Engineer: What surface of the target does this nanobody cover?

Analyst: It covers a patch of helix, strand and loop on an AsnC family transcriptional regulator from Alphaproteobacteria, where acidic side chains lie beside hydrophobic ones. Every structure and binding outcome here is computed, not measured.

Engineer: The target sequence is: MQTFFVEIKCRLGRTYSVASALADREIASEIYSTAGHYDVLAKFHVDDDVDIGHFVAAQVQTIPDIQDTRTIITFKAF

The starting nanobody is: AVQLQASGGGFVQPGGSLRLSCAASGFHFSFYAMGWFRQAPGKEREFVSYISASGSSTYYEDSVKGRFTISRDNSKNTVYLQMNSLRAEDTATYYCAAALNREDVINNPRYWGQGTQVTVSS

A model of the two together, with the target as the first chain:
């Protein structure tokens, strides 16, 4: 199991609709609104043999009104 | 709408074979791990087998190991269970299930099929 995070920058005024669309896809274990440069932080758990880059492109970046994403790869949970 | 359509069940004598299929739609199948579960009348549903999203890793419950083989074809959005050397205790409704990772397939699957009946008797 791989755990990673995606930070999402949304078009102005669209954070709720982006977060709602991501929640409706039921692919993230946790979804938060954030302050600062990004607007949404989402946590994912996928099988070890899943290509994270392909998953993010197909399952996250296809949501309307996303301007940018940053994928945070993790190695170990403590 | 997500669907997992299980089929291939039936009546078979002890020692016989069956091949179950589970056709998936409504989600990106190649990102999902798949599993088979079974439930006999009056018993709790139990885990049978798991296959990873790419098919590179498999796992079997001890009572079916060596007799059952899980496989998948991501081009057909289908997972299979080949059941050989069937026994009376294999009689159950068999369900396919999906989740994004192994832990969730085993403990808390996101999607469930409707099941297919397997009956093993003389």
């Amino acid at each position: 199991m791989q755990t990673f995070f995606v930070e999402i920058k949304c078009r102005l005024g669209r954070t709720y609709s982006v977060a709602s669309a991501l929640a409706d896809r039921e692919i993230a274990s946790e979804i938060y609104s954030t302050a600062g440069h990004y607007d949404v932080l989402a946590k994912f758990h996928v099988d070890d043999d899943v290509d994270i880059g392909h998953f993010v492109a197909a399952q996250v970046q296809t949501i309307p009104d996303i301007q940018d994403t940053r994928t945070i790869i993790t190695f170990k949970a403590f | 709408a997500v669907q997992l359509q299980a089929s291939g069940g039936g009546f078979v004598q002890p020692g016989g074979s069956l091949r179950l299929s589970c056709a998936a739609s409504g989600f990106h199948f190649s990102f999902y791990a798949m599993g088979w579960f079974r439930q006999a009348p009056g018993k709790e549903r139990e885990f049978v087998s798991y296959i990873s999203a790419s098919g590179s890793s498999t796992y079997y419950e001890d009572s079916v190991k060596g007799r059952f083989t899980i496989s998948r074809d991501n081009s057909k959005n289908t997972v299979y269970l080949q059941m050989n050397s069937l026994r009376a205790e294999d009689t159950a409704t068999y369900y396919c299930a999906a989740a994004l990772n192994r832990e969730d397939v085993i403990n808390n699957p996101r999607y469930w099929g409707q099941g297919t009946q397997v009956t093993v008797s003389s």

Numbering is sequential along each chain. With the binder mutations H28->Y and F31->V, does it become less sticky toward the target?

Analyst: Yes, far less sticky, by prediction. In CDR1, F31 rests against target V50, H54, F55, A58 and Q59, while H28 only grazes target Q59. The variant cannot be placed reliably. Valine may be too small to cover that patch, though either mutation could contribute.

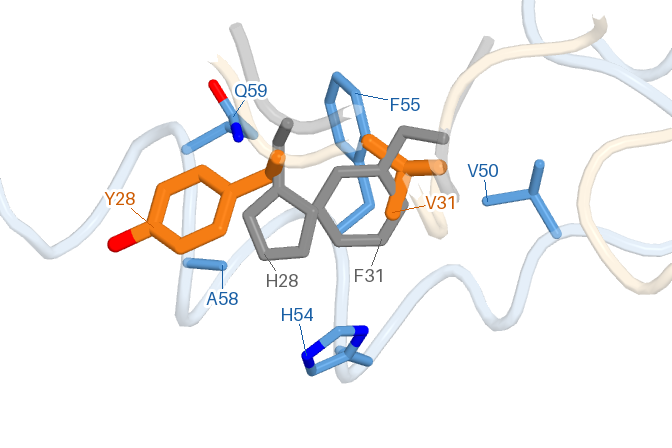
F31->V and H28->Y by target V50, H54, F55, A58 and Q59, with old side chains gray, new ones orange and target residues blue. These views use one predicted model apiece and draw its polar contacts as dashes; the description keeps to bonds found in a majority of the models.

Engineer: Is H28->L with S52->L stronger or weaker than the running best, still the starting design?

Analyst: Much weaker, as modelled. S52 in CDR2 hydrogen-bonds to target D49, which leucine's side chain cannot do. With no dependable pose, and H28 changing too, that explanation is tentative.

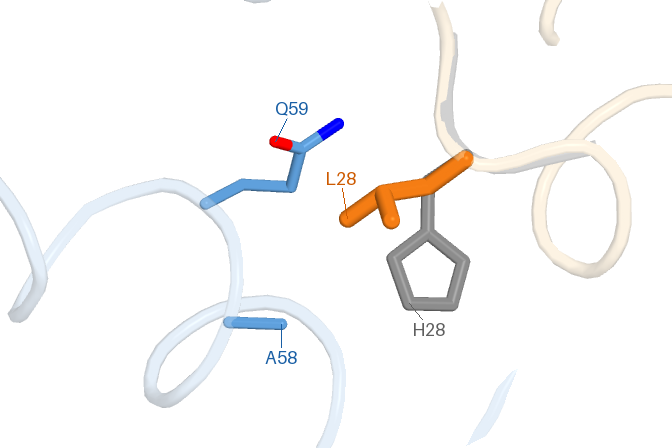
H28->L beside target A58 and Q59.

Engineer: Does S54->D with L100->M make a stronger binder?

Analyst: No, it is predicted to be far weaker. S54 hydrogen-bonds to target D49, and L100 in CDR3 nestles against target I27 and F55. The new contacts are uncertain, but aspartate plausibly repels target D49.

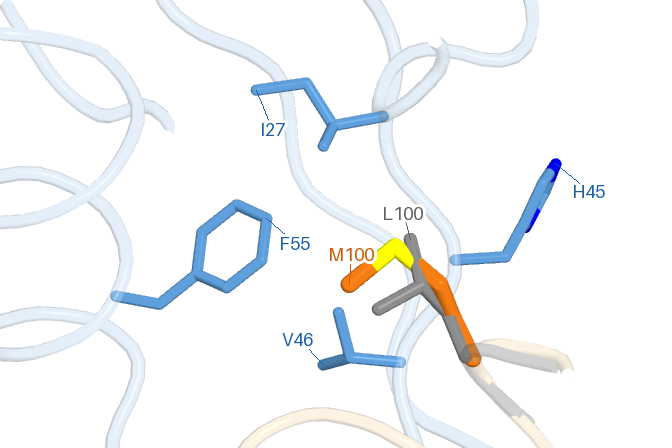
L100->M among target I27, H45, V46 and F55.

Engineer: Is R102->K with R110->L expected to enhance or reduce affinity?

Analyst: It is expected to enhance it, and this becomes the running best. In CDR3, lysine keeps the backbone hydrogen bond to target D47, while leucine still touches target E26 but gives up arginine's salt bridge. Those contacts don't explain the gain.

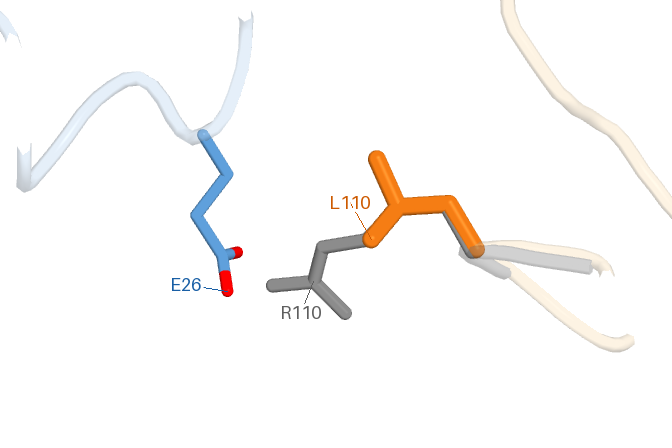
R110->L beside target E26.

Engineer: What is the verdict on N101->G: tighter, looser or the same?

Analyst: Far looser in the prediction. N101 lies against target M1 and V46 and hydrogen-bonds to the backbone of target H45. Glycine has no side chain to do this, which may be why no convincing pose emerges.

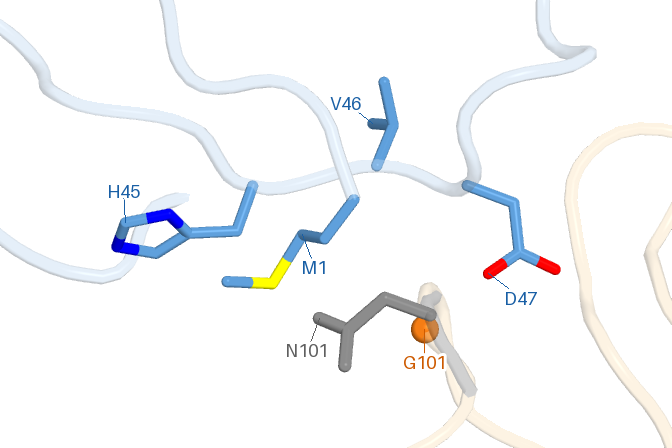
N101->G near target M1, H45, V46 and D47.

Engineer: Do S52->G and K102->M make the binder less sticky?

Analyst: Yes, predicted binding falls. Methionine preserves the backbone bond to target D47, but glycine loses serine's hydrogen bond to target D49 and only brushes both aspartates. Losing that bond, or a positive charge near an acidic loop, could be responsible.

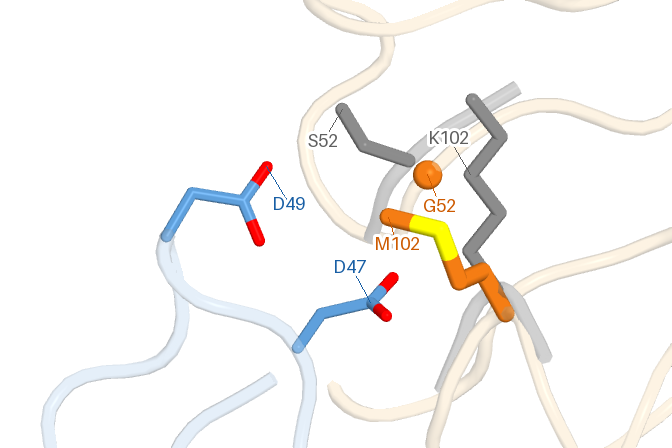
S52->G and K102->M by target D47 and D49.

Engineer: Is Y50->L stronger or weaker than the running best?

Analyst: Neither, it is modelled about on par and is not kept. Y50 in CDR2 hydrogen-bonds to target D47, whereas leucine makes no lasting contact. Elsewhere, F31 gains contact with target V50 and N101 with target D47, while binder E103 approaches that aspartate's like charge. The tyrosine's bond seems dispensable, or its loss is offset.

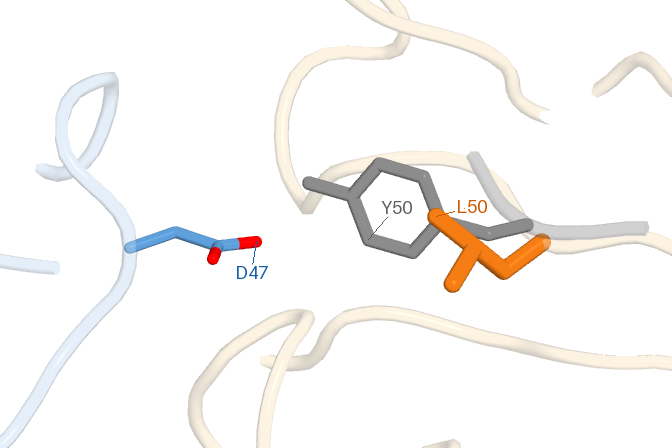
Y50->L beside target D47.

Engineer: Does S52->R with L100->H bind more strongly?

Analyst: No, more weakly, by prediction. Arginine trades serine's hydrogen bond to target D49 for a salt bridge with target D47. Histidine bonds to the backbone of target E26 but loses leucine's contact with target F55. Binder Y50 and S56 also lose their hydrogen bonds, so the new interactions apparently cost more than they return.

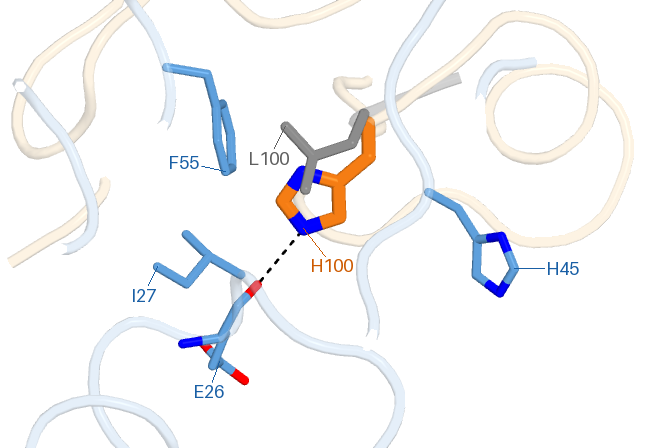
L100->H among target E26, I27, H45 and F55.

Engineer: Should S54->G with L110->R enhance or reduce affinity?

Analyst: It is expected to enhance it, and both mutations join the running best. Glycine drops serine's side-chain bond to target D49 but keeps the backbone one, and binder G55 and S56 add backbone bonds to the same aspartate. Glycine's flexibility may let CDR2 curl around it. Arginine also restores the salt bridge to target E26, so this trial cannot assign the credit.

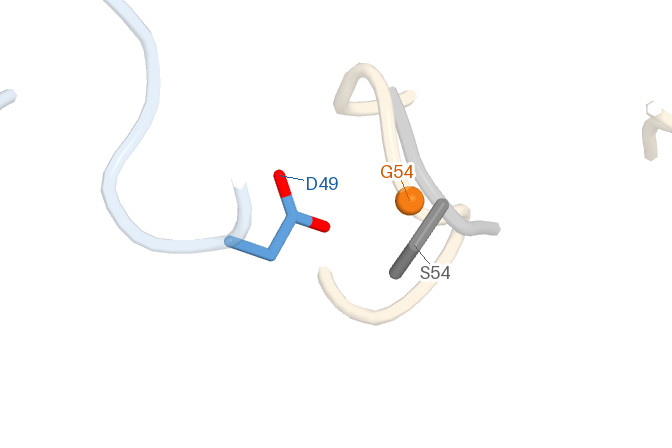
S54->G beside target D49.

Engineer: Tighter, looser or the same for G54->P?

Analyst: Much looser, as computed. Proline touches target D49 but lacks the backbone NH that glycine can donate. Binder A53 loses its backbone bond to target D47, and G55 and S56 lose theirs to target D49, suggesting that the rigid ring distorts the whole turn.

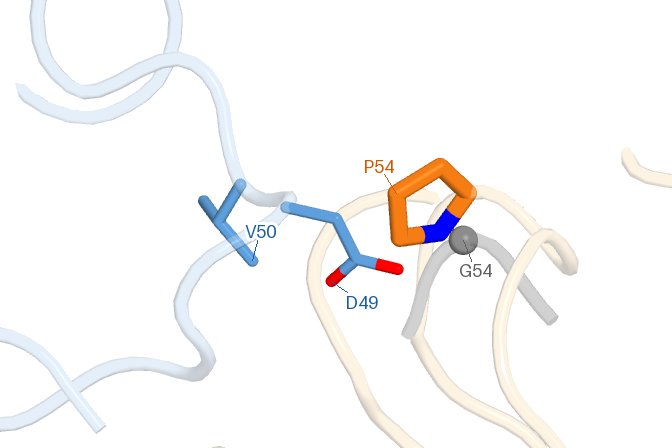
G54->P near target D49 and V50.

Engineer: With R110->T, does the binder become less sticky?

Analyst: No, it is predicted to be stickier, and it becomes the running best. Threonine stays against target E26 without the salt bridge, so that charge pair appears unnecessary. A shorter side chain may cost less to hold still, but the contacts alone don't account for the improvement.

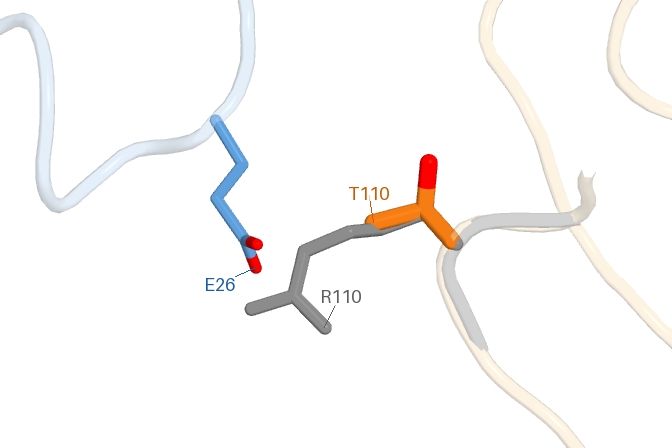
R110->T beside target E26.

Engineer: Is Y32->F with Y50->R stronger or weaker?

Analyst: Weaker, in the model. Y32 in CDR1 skims target I27 and Q59, and Y50 bonds to target D47, but neither replacement holds a contact. Binder L100 also loses its backbone bond to target D47. These losses seem to outweigh new contacts made by binder H28, F31 and L100.

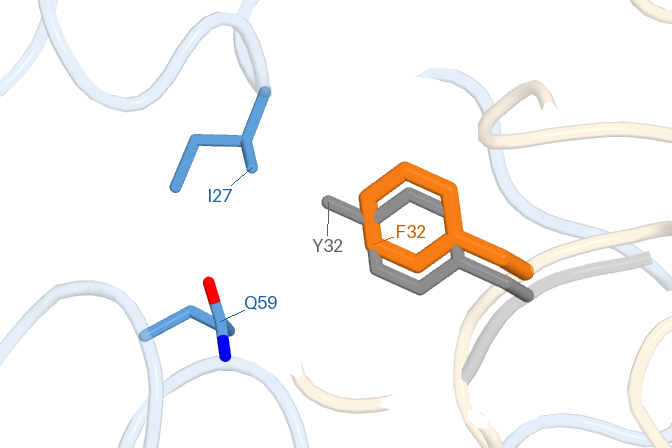
Y32->F near target I27 and Q59.

Engineer: Is A33->G with D104->S stronger than the running best?

Analyst: No, predicted binding is about equivalent, and neither is carried forward. Position 33 in CDR1 hardly reaches target D47 with either residue, and position 104 in CDR3 has no stable contact before or after. Both look peripheral.

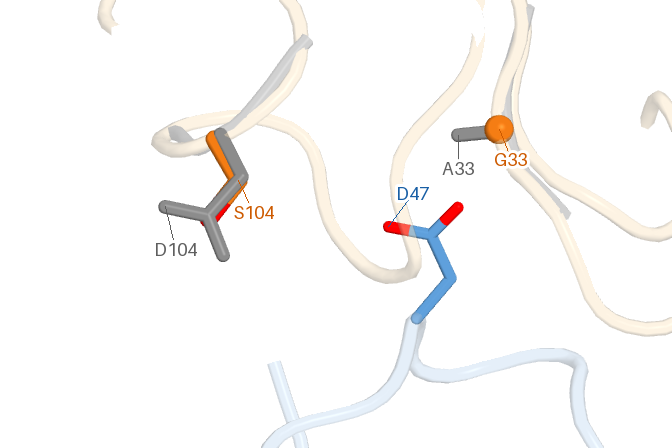
A33->G and D104->S with target D47.

Engineer: Would F31->R with S52->N enhance or reduce affinity?

Analyst: It is expected to reduce it sharply. F31 covers target H54, F55, A58 and Q59, while S52 touches target D47 and bonds to target D49. The variant has no trustworthy pose. Arginine probably suits the largely nonpolar patch poorly, and asparagine may crowd the aspartates.

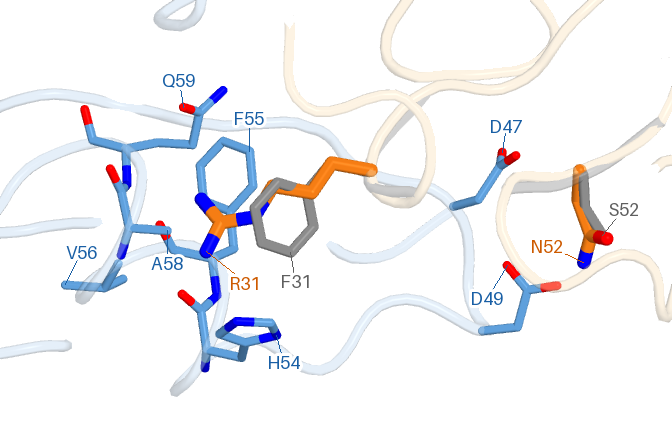
F31->R and S52->N laid onto the earlier design's pose, near target D47, D49, H54, F55, A58 and Q59.

Engineer: What is the verdict on A53->N with G55->Y?

Analyst: Far looser, by prediction. A53 and G55 make backbone bonds to target D47 and D49, respectively. Larger side chains may clash or reshape this turn, though the variant's placement is too uncertain to tell.

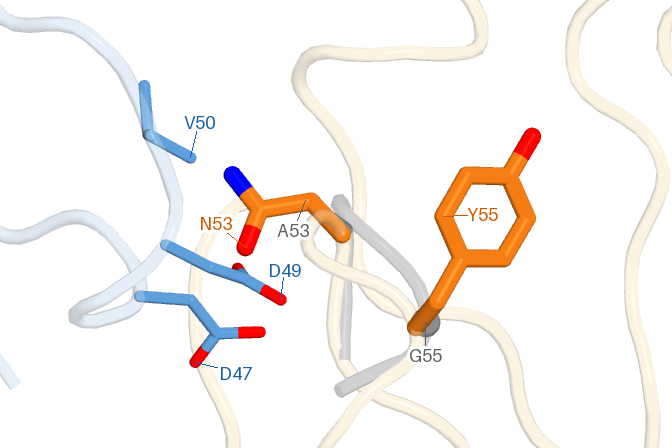
A53->N and G55->Y laid onto the earlier design's pose, near target D47, D49 and V50.

Engineer: Do S52->D and L100->I leave the binder less sticky?

Analyst: Yes, less sticky as modelled. Aspartate replaces serine's hydrogen bond with a negative charge close to target D47 and D49, which likely repels them. Isoleucine still meets target I27 and F55 but loses the backbone bond to target D47, and binder Y50 loses its bond there too. New contacts elsewhere apparently don't compensate.

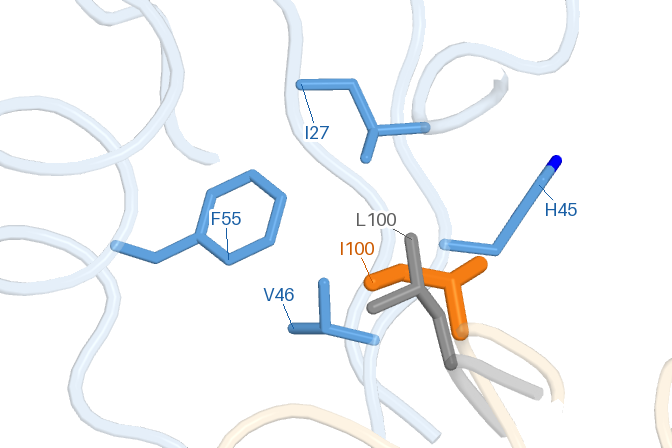
L100->I among target I27, H45, V46 and F55.

Engineer: Is N101->H stronger or weaker than the running best?

Analyst: Weaker, the prediction says. Histidine keeps contact with target M1, H45 and V46 and adds target D47, but lacks asparagine's hydrogen bond to the backbone of target H45. Together with the glycine trial, this suggests that the bond matters more than extra bulk.

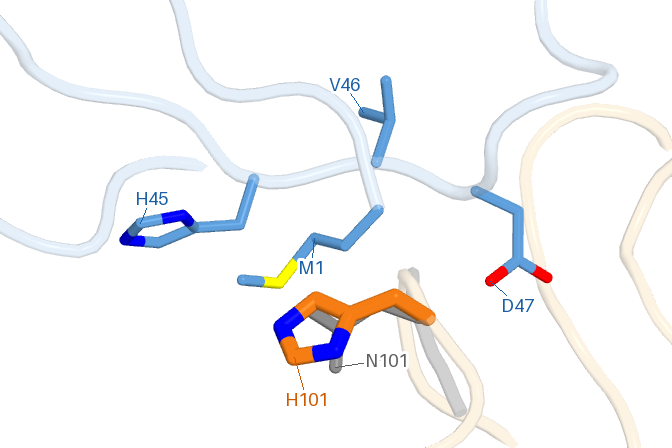
N101->H near target M1, H45, V46 and D47.

Engineer: Which design is best overall?

Analyst: The one carrying S54->G, R102->K and R110->T. It is predicted to bind far better than the start, with a confidently modelled interface. Its sequence is: AVQLQASGGGFVQPGGSLRLSCAASGFHFSFYAMGWFRQAPGKEREFVSYISAGGSSTYYEDSVKGRFTISRDNSKNTVYLQMNSLRAEDTATYYCAAALNKEDVINNPTYWGQGTQVTVSS

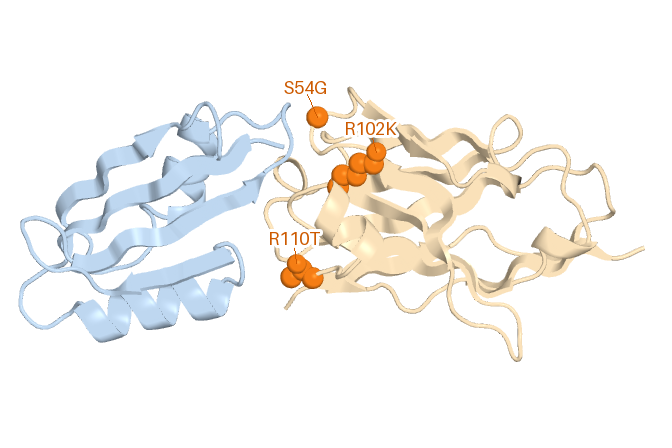
The final complex, with the target pale blue, the binder pale orange and the changes S54->G, R102->K and R110->T as orange spheres.

Engineer: What does this target want from a binder?

Analyst: The predictions favor small CDR2 residues, S52, A53, G54, G55 and S56, that offer hydrogen bonds to target D47 and D49, largely through the backbone. They favor aromatic F31 on the target helix, leucine at binder position 100 against target I27 and F55, and N101 bonding to the target strand. At binder position 110, threonine does better than arginine despite the neighboring target E26. K102 contacts the target through its backbone, and its own contribution is never isolated.

They disfavor proline at binder position 54 and glycine or histidine at 101. Variants that replace F31, S52 or L100, or add bulk or negative charge to the CDR2 turn, also fare worse, though that evidence comes from paired mutations. Overall, the predictions favor preserving the hydrophobic contacts and backbone hydrogen bonds over adding salt bridges to this acidic surface.